The target, a DUF5615 domain-containing protein: MSARDMASGLLFDECVDLTLAVPAFSPHAQIVLVRDILPGANDHVVLADARSRGFILVTEDAGFGRLLFHLKAPSPKGIILIALDPLPRHERLKRLMVIAAQALTHAQGAFVTIGPKTVRTRKL

The starting minibinder, 66 residues long: QEEDEDDFLWLEATIRTDANGEPYIEWKVTFPNGTVRTRREPADEDSWELFFFFFWYDDEELLRLL

The predicted pose of the binder on its target:
């Protein structure tokens, strides 16, 4: 990990549970919240903002995959999809804390899904 | 916390092109002990359905298919 790579930031979509995701990701990157800068923005606007900042988009909405892979929307630096809702809340936090740094590394140029037992990646 | 880290499997899906120009999916699974397995599957006609299959379905269904 180089210091220059840690200049990357994260844009958190409004669907993200901040009480889980902020503690997990804030040690590793700057966080900007859609709710603060673009309240109520549709997904295309959110994607465009993440792209313009050179940020990785963090979301719990798998619909961004359709936008990127089917509809060919211009991509941000990367995307992390948190898919932990099958787990109890304390387990969701625990797994995010364990994996956040590695997920950020892999999300550069990729769509990363964090599941209960897997981390899944596909290049953008 | 460390025991949970050992439970994660890393799956990487890469769309590649064979010698005939036909797309296929290369799955790479990395286990906690560092063992790597790969598998090839024909890509379907609609890559966004591949996304739903790979990224949308739960872990149990995905792991059964690999």
């Amino acid at each position: 990990m180089s210091a220059r790579d840690m200049a990357s930031g994260l844009l958190f979509d409004e669907c993200v549970d901040l009480t889980l995701a902020v503690p997990a990701f804030s040690p590793h990157a700057q966080i900007v919240l859609v709710r603060d800068i673009l309240p109520g923005a549709n997904d295309h606007v959110v994607l465009a903002d993440a792209r313009s900042r050179g940020f990785i988009l963090v979301t719990e909405d798998a619909g961004f995959g359709r936008l990127l892979f089917h509809l060919k929307a211009p991509s941000p630096k990367g995307i992390i999809l948190i898919a932990l809702d099958p787990l109890p809340r304390h387990e969701r936090l625990k797994r995010l804390m364990v994996i956040a740094a590695q997920a950020l590394t892999h999300a550069q140029g990729a769509f990363v899904t964090i599941g209960p037992k897997t981390v899944r990646t596909r290049k953008l | 916390q460390e025991e949970d880290e050992d439970d994660f499997l890393w799956l990487e899906a890469t769309i590649r092109t064979d010698a005939n120009g036909e797309p296929y999916i290369e799955w790479k699974v990395t286990f906690p002990n560092g063992t790597v397995r790969t598998r090839r599957e024909p890509a379907d006609e609609d890559s966004w359905e591949l996304f739903f299959f790979f990224f949308w379905y739960d872990d149990e269904e995905l792991l059964r298919l690999l």

The site centred on a target strand running from Thr118 to Lys123. The binder's first strand paired with it, with Leu9, Leu11 and Ala13 making backbone hydrogen bonds to target Lys117, Val119 and Thr121. Binder Phe8 and Trp10 reached a neighbouring target helix, aromatics on the binder's first helix met target Phe69, His70 and Phe111, and binder Asp59 formed a salt bridge with target Arg120.

All structures and binding outcomes here were computed, and none was measured. Each mutant was built from and compared with the best design so far, which I'll call the template.

What histidine in place of Trp10, with glutamine in place of both Tyr57 and Asp59, produced was weaker predicted binding. Trp10 had rested against target Ile99, Gln102, His106 and Val119. Tyr57 had made a backbone hydrogen bond to target Arg120, and Asp59 had held that arginine along with target Lys117 and Thr118. The mutant could not be placed reliably, so its contacts were unknown and no single mutation could be blamed.

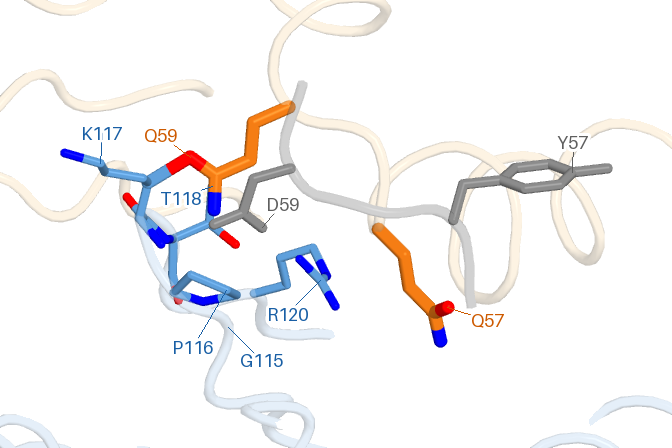
Glutamines in place of Asp59 and Tyr57 near target Lys117, Thr118 and Arg120, with old side chains gray, new ones orange and target residues blue. These views use one predicted model apiece and draw its polar contacts as dashes; the description keeps to bonds found in a majority of the models.

Let's talk about tyrosine in place of Trp48, glutamate in place of Asp58 and glutamine in place of Asp59. They left predicted binding about the same. Tyr48 lost target His70, while Gln59 gave up the aspartate's hydrogen bonds and salt bridge. The longer Glu58 now paired with target Arg120, which may have compensated.

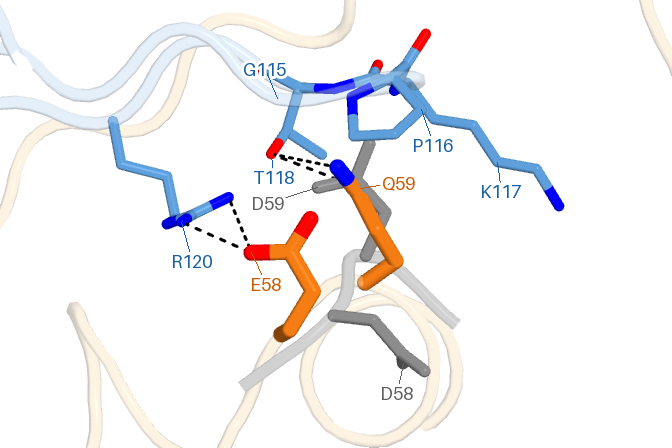
Glutamine in place of Asp59 and glutamate in place of Asp58, near target Pro116, Lys117 and Arg120.

Benchmarked against the template, the mutant with isoleucine in place of Phe52 ranked about equally for predicted binding. The ring had only grazed target Arg66 and isoleucine made no lasting contact, so there was apparently little to lose.

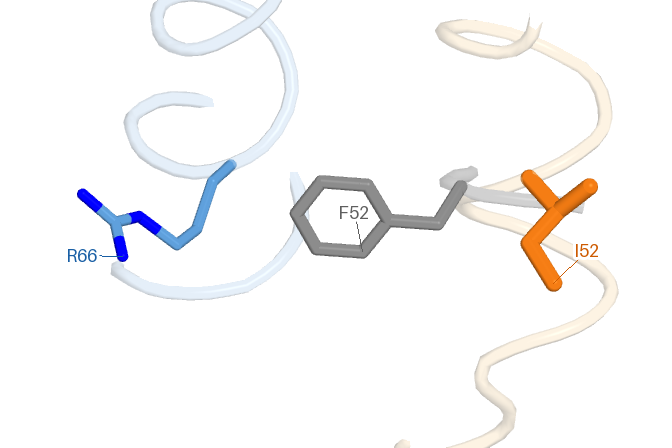
Isoleucine in place of Phe52, with target Arg66.

The binder was next changed by lysine in place of Glu12. What followed for modelled binding was no net effect. Both side chains merely brushed target Thr121, suggesting that neither charge had a partner there.

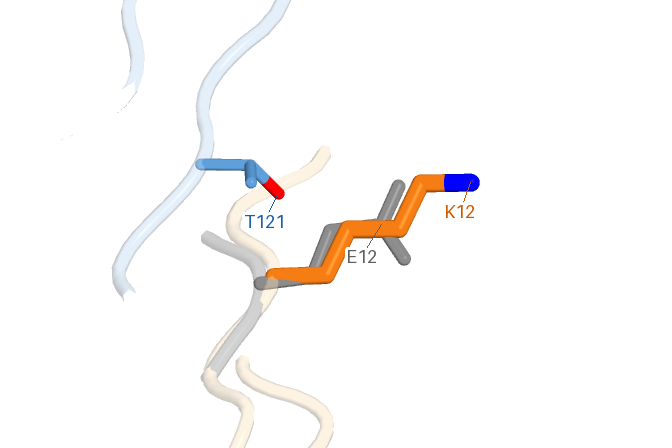
Lysine in place of Glu12, with target Thr121.

What glutamine in place of Glu5, histidine in place of Leu62 and alanine in place of Leu63 produced was essentially unaltered predicted binding. Position 5 stayed free of the target. The second helix lost Leu62's packing against target Arg120 and Leu63's faint touch on target Thr118, and binder Asp59 let go of target Lys117. Those contacts seemed dispensable in this template.

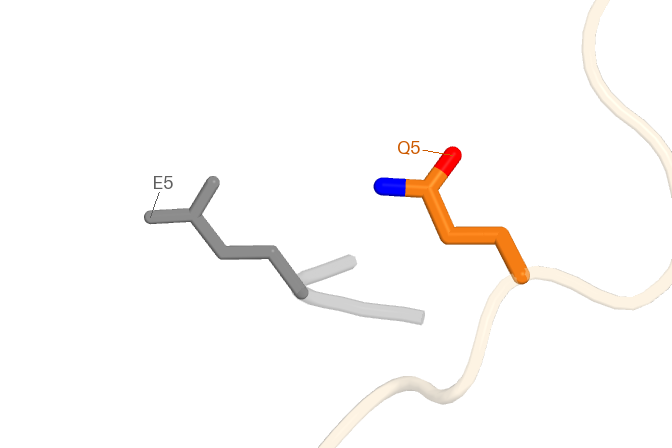
Glutamine in place of Glu5, with the old binder laid onto the new pose and no target residue near enough to draw.

Consider asparagine in place of Asp4, tyrosine in place of Phe8 and aspartate in place of Glu60. They made no real difference to computed binding. Positions 4 and 60 had no stable partner before or after. Tyr8 kept target Arg95, Thr118 and Val119 and traded target Ile99 for Lys117, so the added hydroxyl appeared tolerable.

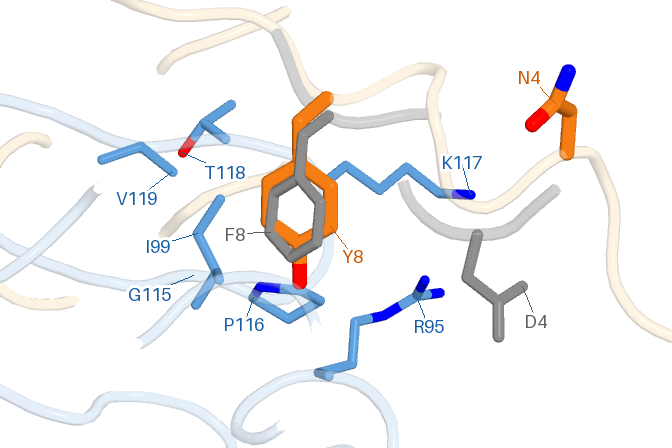
Tyrosine in place of Phe8 and asparagine in place of Asp4, with target Arg95, Ile99, Lys117 and Val119.

Set against the template, the mutant with lysine in place of Asp46 came out level in predicted binding. Neither residue engaged the target steadily, which probably explains why reversing the charge mattered so little. Binder Phe54 and Tyr57 lost their contacts with target Arg120 at no evident cost.

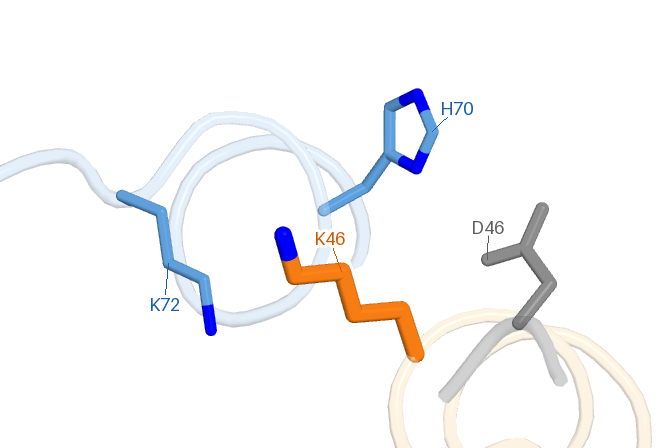
Lysine in place of Asp46, with target His70 and Lys72.

The binder then received leucine in place of Phe8, aspartate in place of Glu12 and lysine in place of Tyr57. No net change in predicted binding followed. The smaller Leu8 kept target Arg95 but lost target Ile99, Thr118 and Val119. Meanwhile Asp12 hydrogen-bonded to target Thr121, and Lys57 left target Arg120 for a salt bridge with target Asp85. Gains and losses may have cancelled.

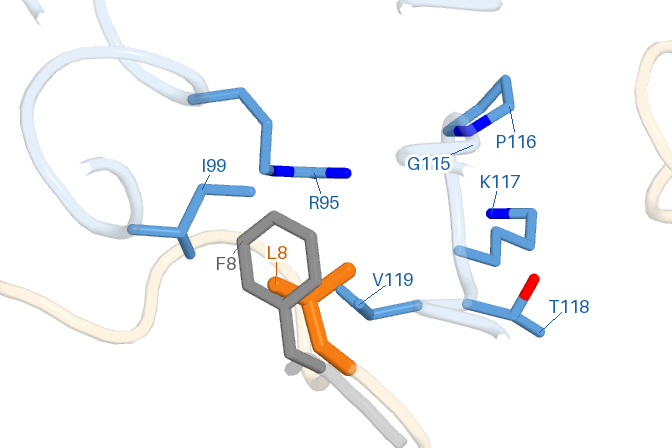
Leucine in place of Phe8, with target Arg95, Ile99, Lys117 and Val119.

What aspartate in place of Glu5, methionine in place of Ile15 and leucine in place of Phe51 yielded was much the same modelled binding. Asp5 gained a backbone hydrogen bond to target Arg95, Met15 lost a marginal contact with target Arg122, and Leu51 leaned on that arginine instead of target Phe69. The starting design remained the template.

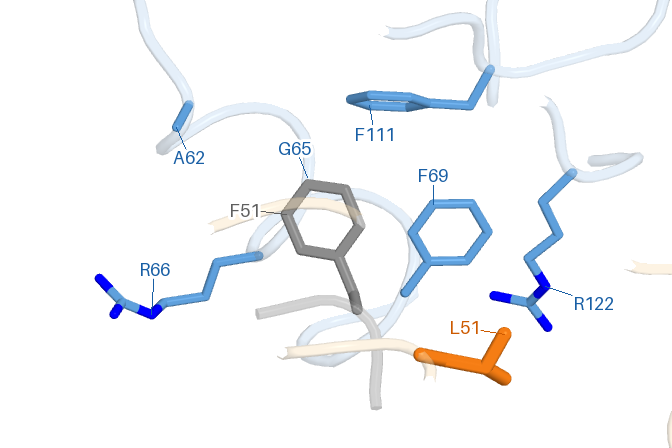
Leucine in place of Phe51, with target Phe69, Phe111 and Arg122.

Let's turn to aspartate in place of Glu12, glutamate in place of Thr14 and methionine in place of Phe54. They helped predicted binding, and this mutant became the template. Asp12 hydrogen-bonded to target Thr121, and Glu14 formed a salt bridge with target Lys123 where threonine had been idle. Phe54 had touched only target Arg120, whereas flexible Met54 lay along target Arg120, Thr121 and Arg122 and made a backbone hydrogen bond to target Thr113. Binder Glu5 also paired with target Lys94. Acids plausibly suited this basic strand, though Asp12 had already appeared in a neutral mutant and the credit could not be divided.

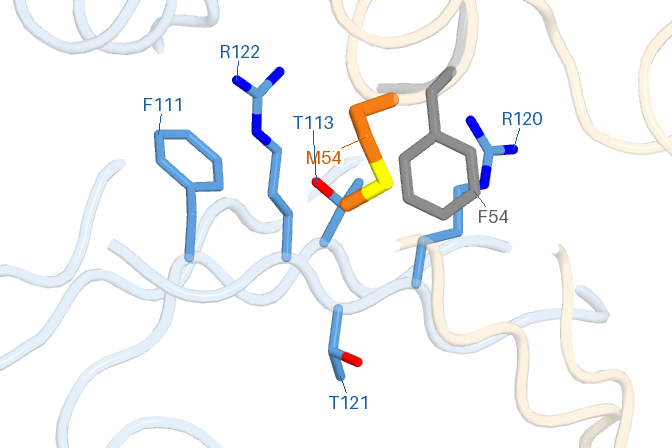
Methionine in place of Phe54, with target Thr113, Arg120, Thr121 and Arg122.

Benchmarked against the new template, the mutant with leucine in place of Tyr57 ranked about equally for computed binding. The hydrogen bond to target Arg120 survived, presumably because it came from the backbone and needed no ring.

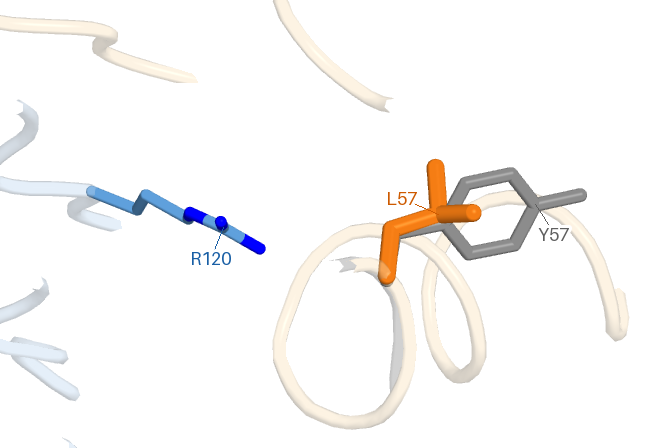
Leucine in place of Tyr57, with target Arg120.

The binder was changed by histidine in place of Trp10, serine in place of Phe51 and leucine in place of Asp59. What followed for predicted binding was impairment, in a different pose. His10 contacted target Thr121 and Lys123 but abandoned the target patch around Ile99. Ser51 lost the ring's contacts with target Gly65, Arg66 and Phe69, and Leu59, with no carboxylate, kept none of the aspartate's bonds. Losing anchors across the site probably let the binder reorient.

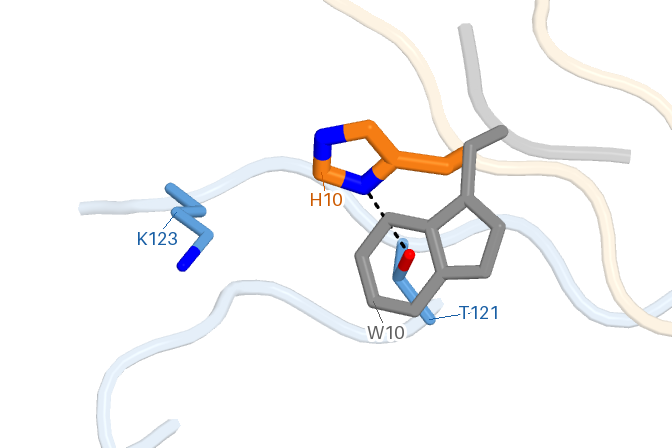
Histidine in place of Trp10 near target Thr121 and Lys123, with the old binder laid onto the new pose.

What methionine in place of Trp10, asparagine in place of Leu11 and tyrosine in place of Met54 produced was far weaker predicted binding. No trustworthy pose emerged, leaving only the old contacts as clues. Leu11 had sat in the middle of the strand pairing, against target Thr118. Asparagine is polar and a poor strand former, so it may have unsettled that pairing, although losing the packing of Trp10 or Met54 could also have contributed.

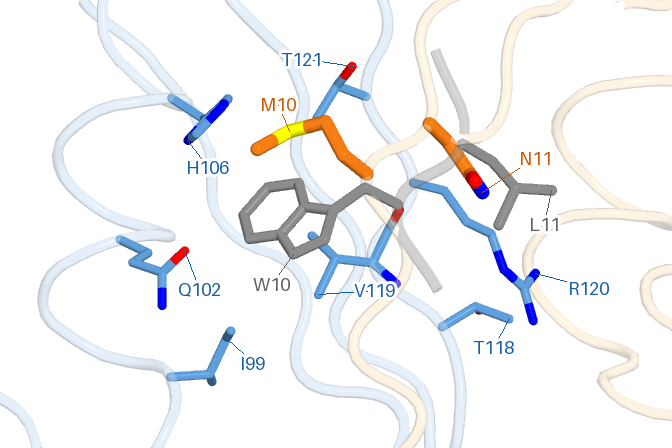
Methionine in place of Trp10 and asparagine in place of Leu11, laid onto the template's pose, with target Ile99, His106, Thr118 and Val119.

Now take tyrosine in place of Phe8, arginine in place of Leu11 and asparagine in place of Asp58. They hurt predicted binding badly, and the binder's position was left uncertain. Tyr8 had been tolerated earlier, and Asp58 had hardly reached target Arg120. Suspicion therefore fell on Arg11, which would put a positive charge near that same target arginine.

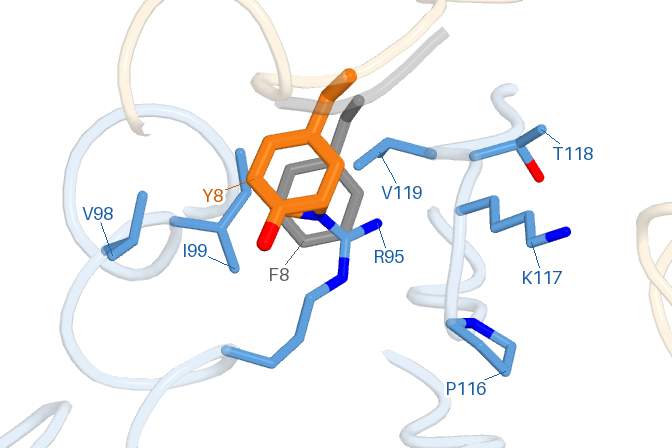
Tyrosine in place of Phe8, with target Arg95, Ile99, Thr118 and Val119.

Compared with the template, the mutant with glutamate in place of Asp46, asparagine in place of Phe53 and aspartate in place of Phe55 ranked higher for predicted binding and was carried forward. Phe55 had lain against target Gly65, Phe69, Leu81 and Phe111. Asp55 kept the latter pair and added a hydrogen bond to target Thr113 and a salt bridge with target Arg122, while binder Phe52 settled onto target Phe69. Glu46 found no partner, and Asn53 lost a backbone hydrogen bond to target Arg120. Asp55's polar bonds offered a plausible explanation, but that mutation was never tested alone.

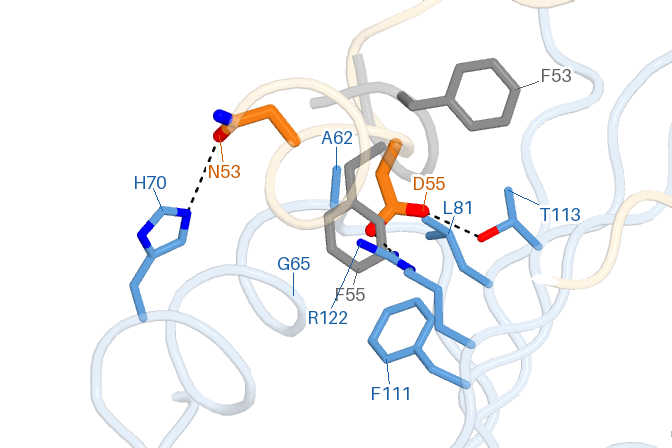
Aspartate in place of Phe55 and asparagine in place of Phe53, with target His70, Leu81, Phe111, Thr113 and Arg122.

This template was changed by arginine in place of Leu11, valine in place of Glu14 and phenylalanine in place of Tyr57. Severe impairment of modelled binding followed, with no dependable pose. Leu11 had nestled against target Thr118 and Arg120, and valine could not reproduce Glu14's salt bridge with target Lys123. Since position 57 had accepted leucine, I would suspect the strand mutations, both of which made the binder more positive opposite a basic surface.

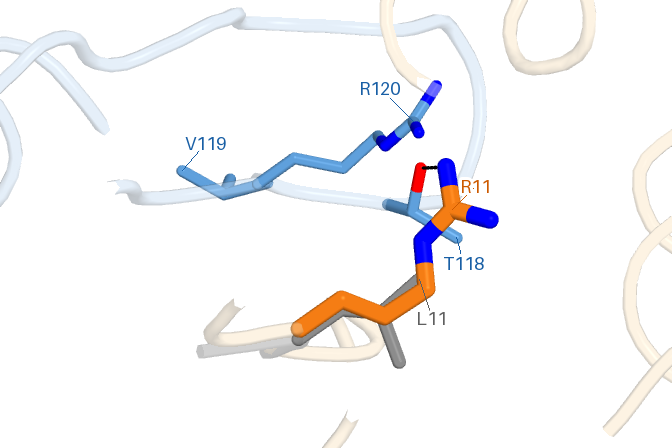
Arginine in place of Leu11, with target Thr118, Val119 and Arg120.

What glutamine in place of Glu5, methionine in place of Leu11 and glutamate in place of Leu62 gave was much weaker predicted binding. Met11 retained leucine's packing and backbone bonds, but Gln5 lost target Lys94 and Glu62 lost target Arg120. The pose shifted, and binder Phe51 came away from target Phe69 and Arg122. Positions 5 and 62 had tolerated mutation earlier, so the contacts did not fully explain so large a drop.

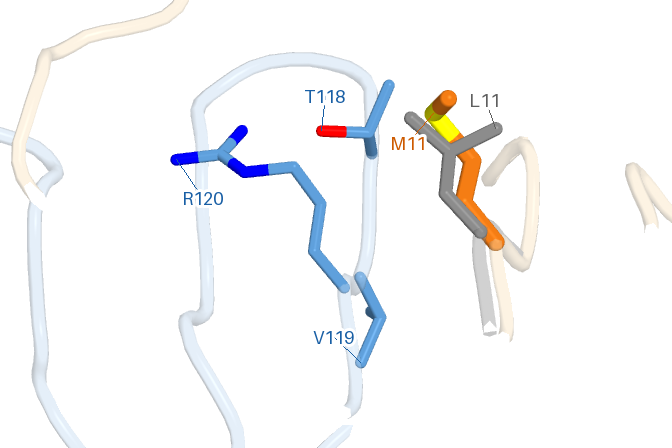
Methionine in place of Leu11, with target Thr118, Val119 and Arg120.

Let's talk about serine in place of Asp58. It helped predicted binding and joined the template. As a lone mutation it earned the credit, yet both residues only skimmed target Arg120, so the contacts gave no reason. Serine may have eased the loop's geometry or reduced repulsion from the binder's adjoining acidic residues.

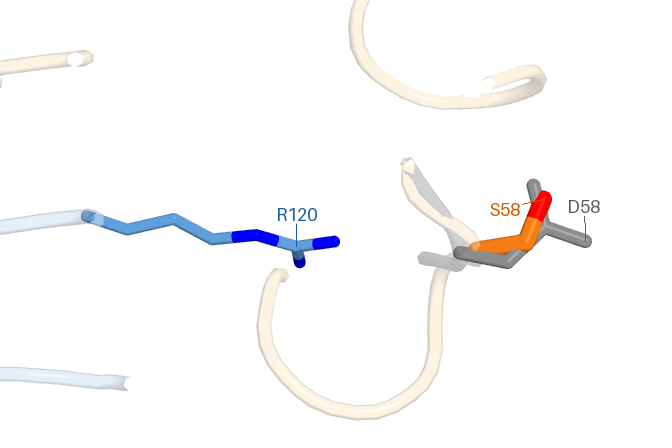
Serine in place of Asp58, with target Arg120.

Benchmarked against that template, the mutant with asparagine in place of Glu14, methionine in place of Glu49 and valine in place of Leu62 ranked lower for predicted binding. Val62 still rested on target Arg120, but the neutral Asn14 and Met49 lost salt bridges with target Lys123 and Arg66, respectively. Those missing charge pairs were the likeliest cause, though binder Asp55 also lost its hydrogen bond to target Thr113.

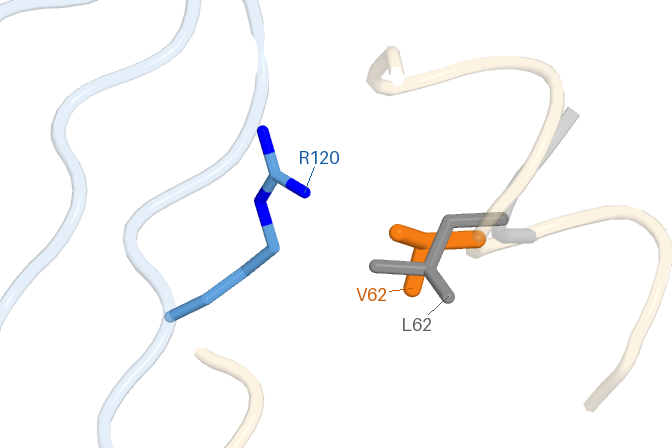
Valine in place of Leu62, with target Arg120.

The best design overall was therefore the Ser58 template: QEEDEDDFLWLDAEIRTDANGEPYIEWKVTFPNGTVRTRREPADEESWELFFNMDWYSDEELLRLL

It carried Asp12, Glu14, Glu46, Asn53, Met54, Asp55 and Ser58. Its predicted binding was far better than the starting design's, and its interface was modelled with confidence.

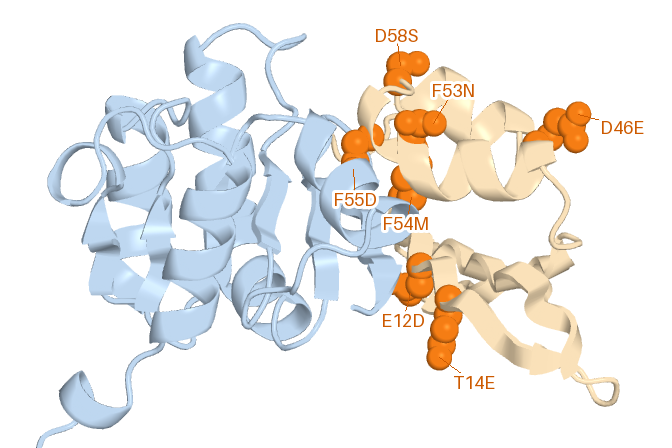
The final complex, with the target pale blue, the binder pale orange and side chains that differ from the start as orange spheres.

For this target, the predictions favored a binder strand whose positions 9, 11 and 13 paired with the target backbone from Lys117 to Thr121. They favored a large aromatic at position 10, against target Ile99 and His106, and leucine at 11. Every mutant that altered Trp10 or Leu11 fared worse, though always alongside other mutations. Phe8, Phe51 and Met54 supplied further nonpolar packing, with some latitude at 8 and 51.

Around that core, the predictions favored acids placed to reach a partner: binder Asp12 with target Thr121, Glu14 with target Lys123, Glu49 with target Arg66, Asp55 with target Thr113 and Arg122, and Asp59 with target Thr118 and Arg120. Negative charge alone was not enough, since serine beat aspartate at 58. They disfavored combinations that shrank Trp10, put a polar or positive side chain at 11, or stripped away salt-bridging acids without supplying a replacement.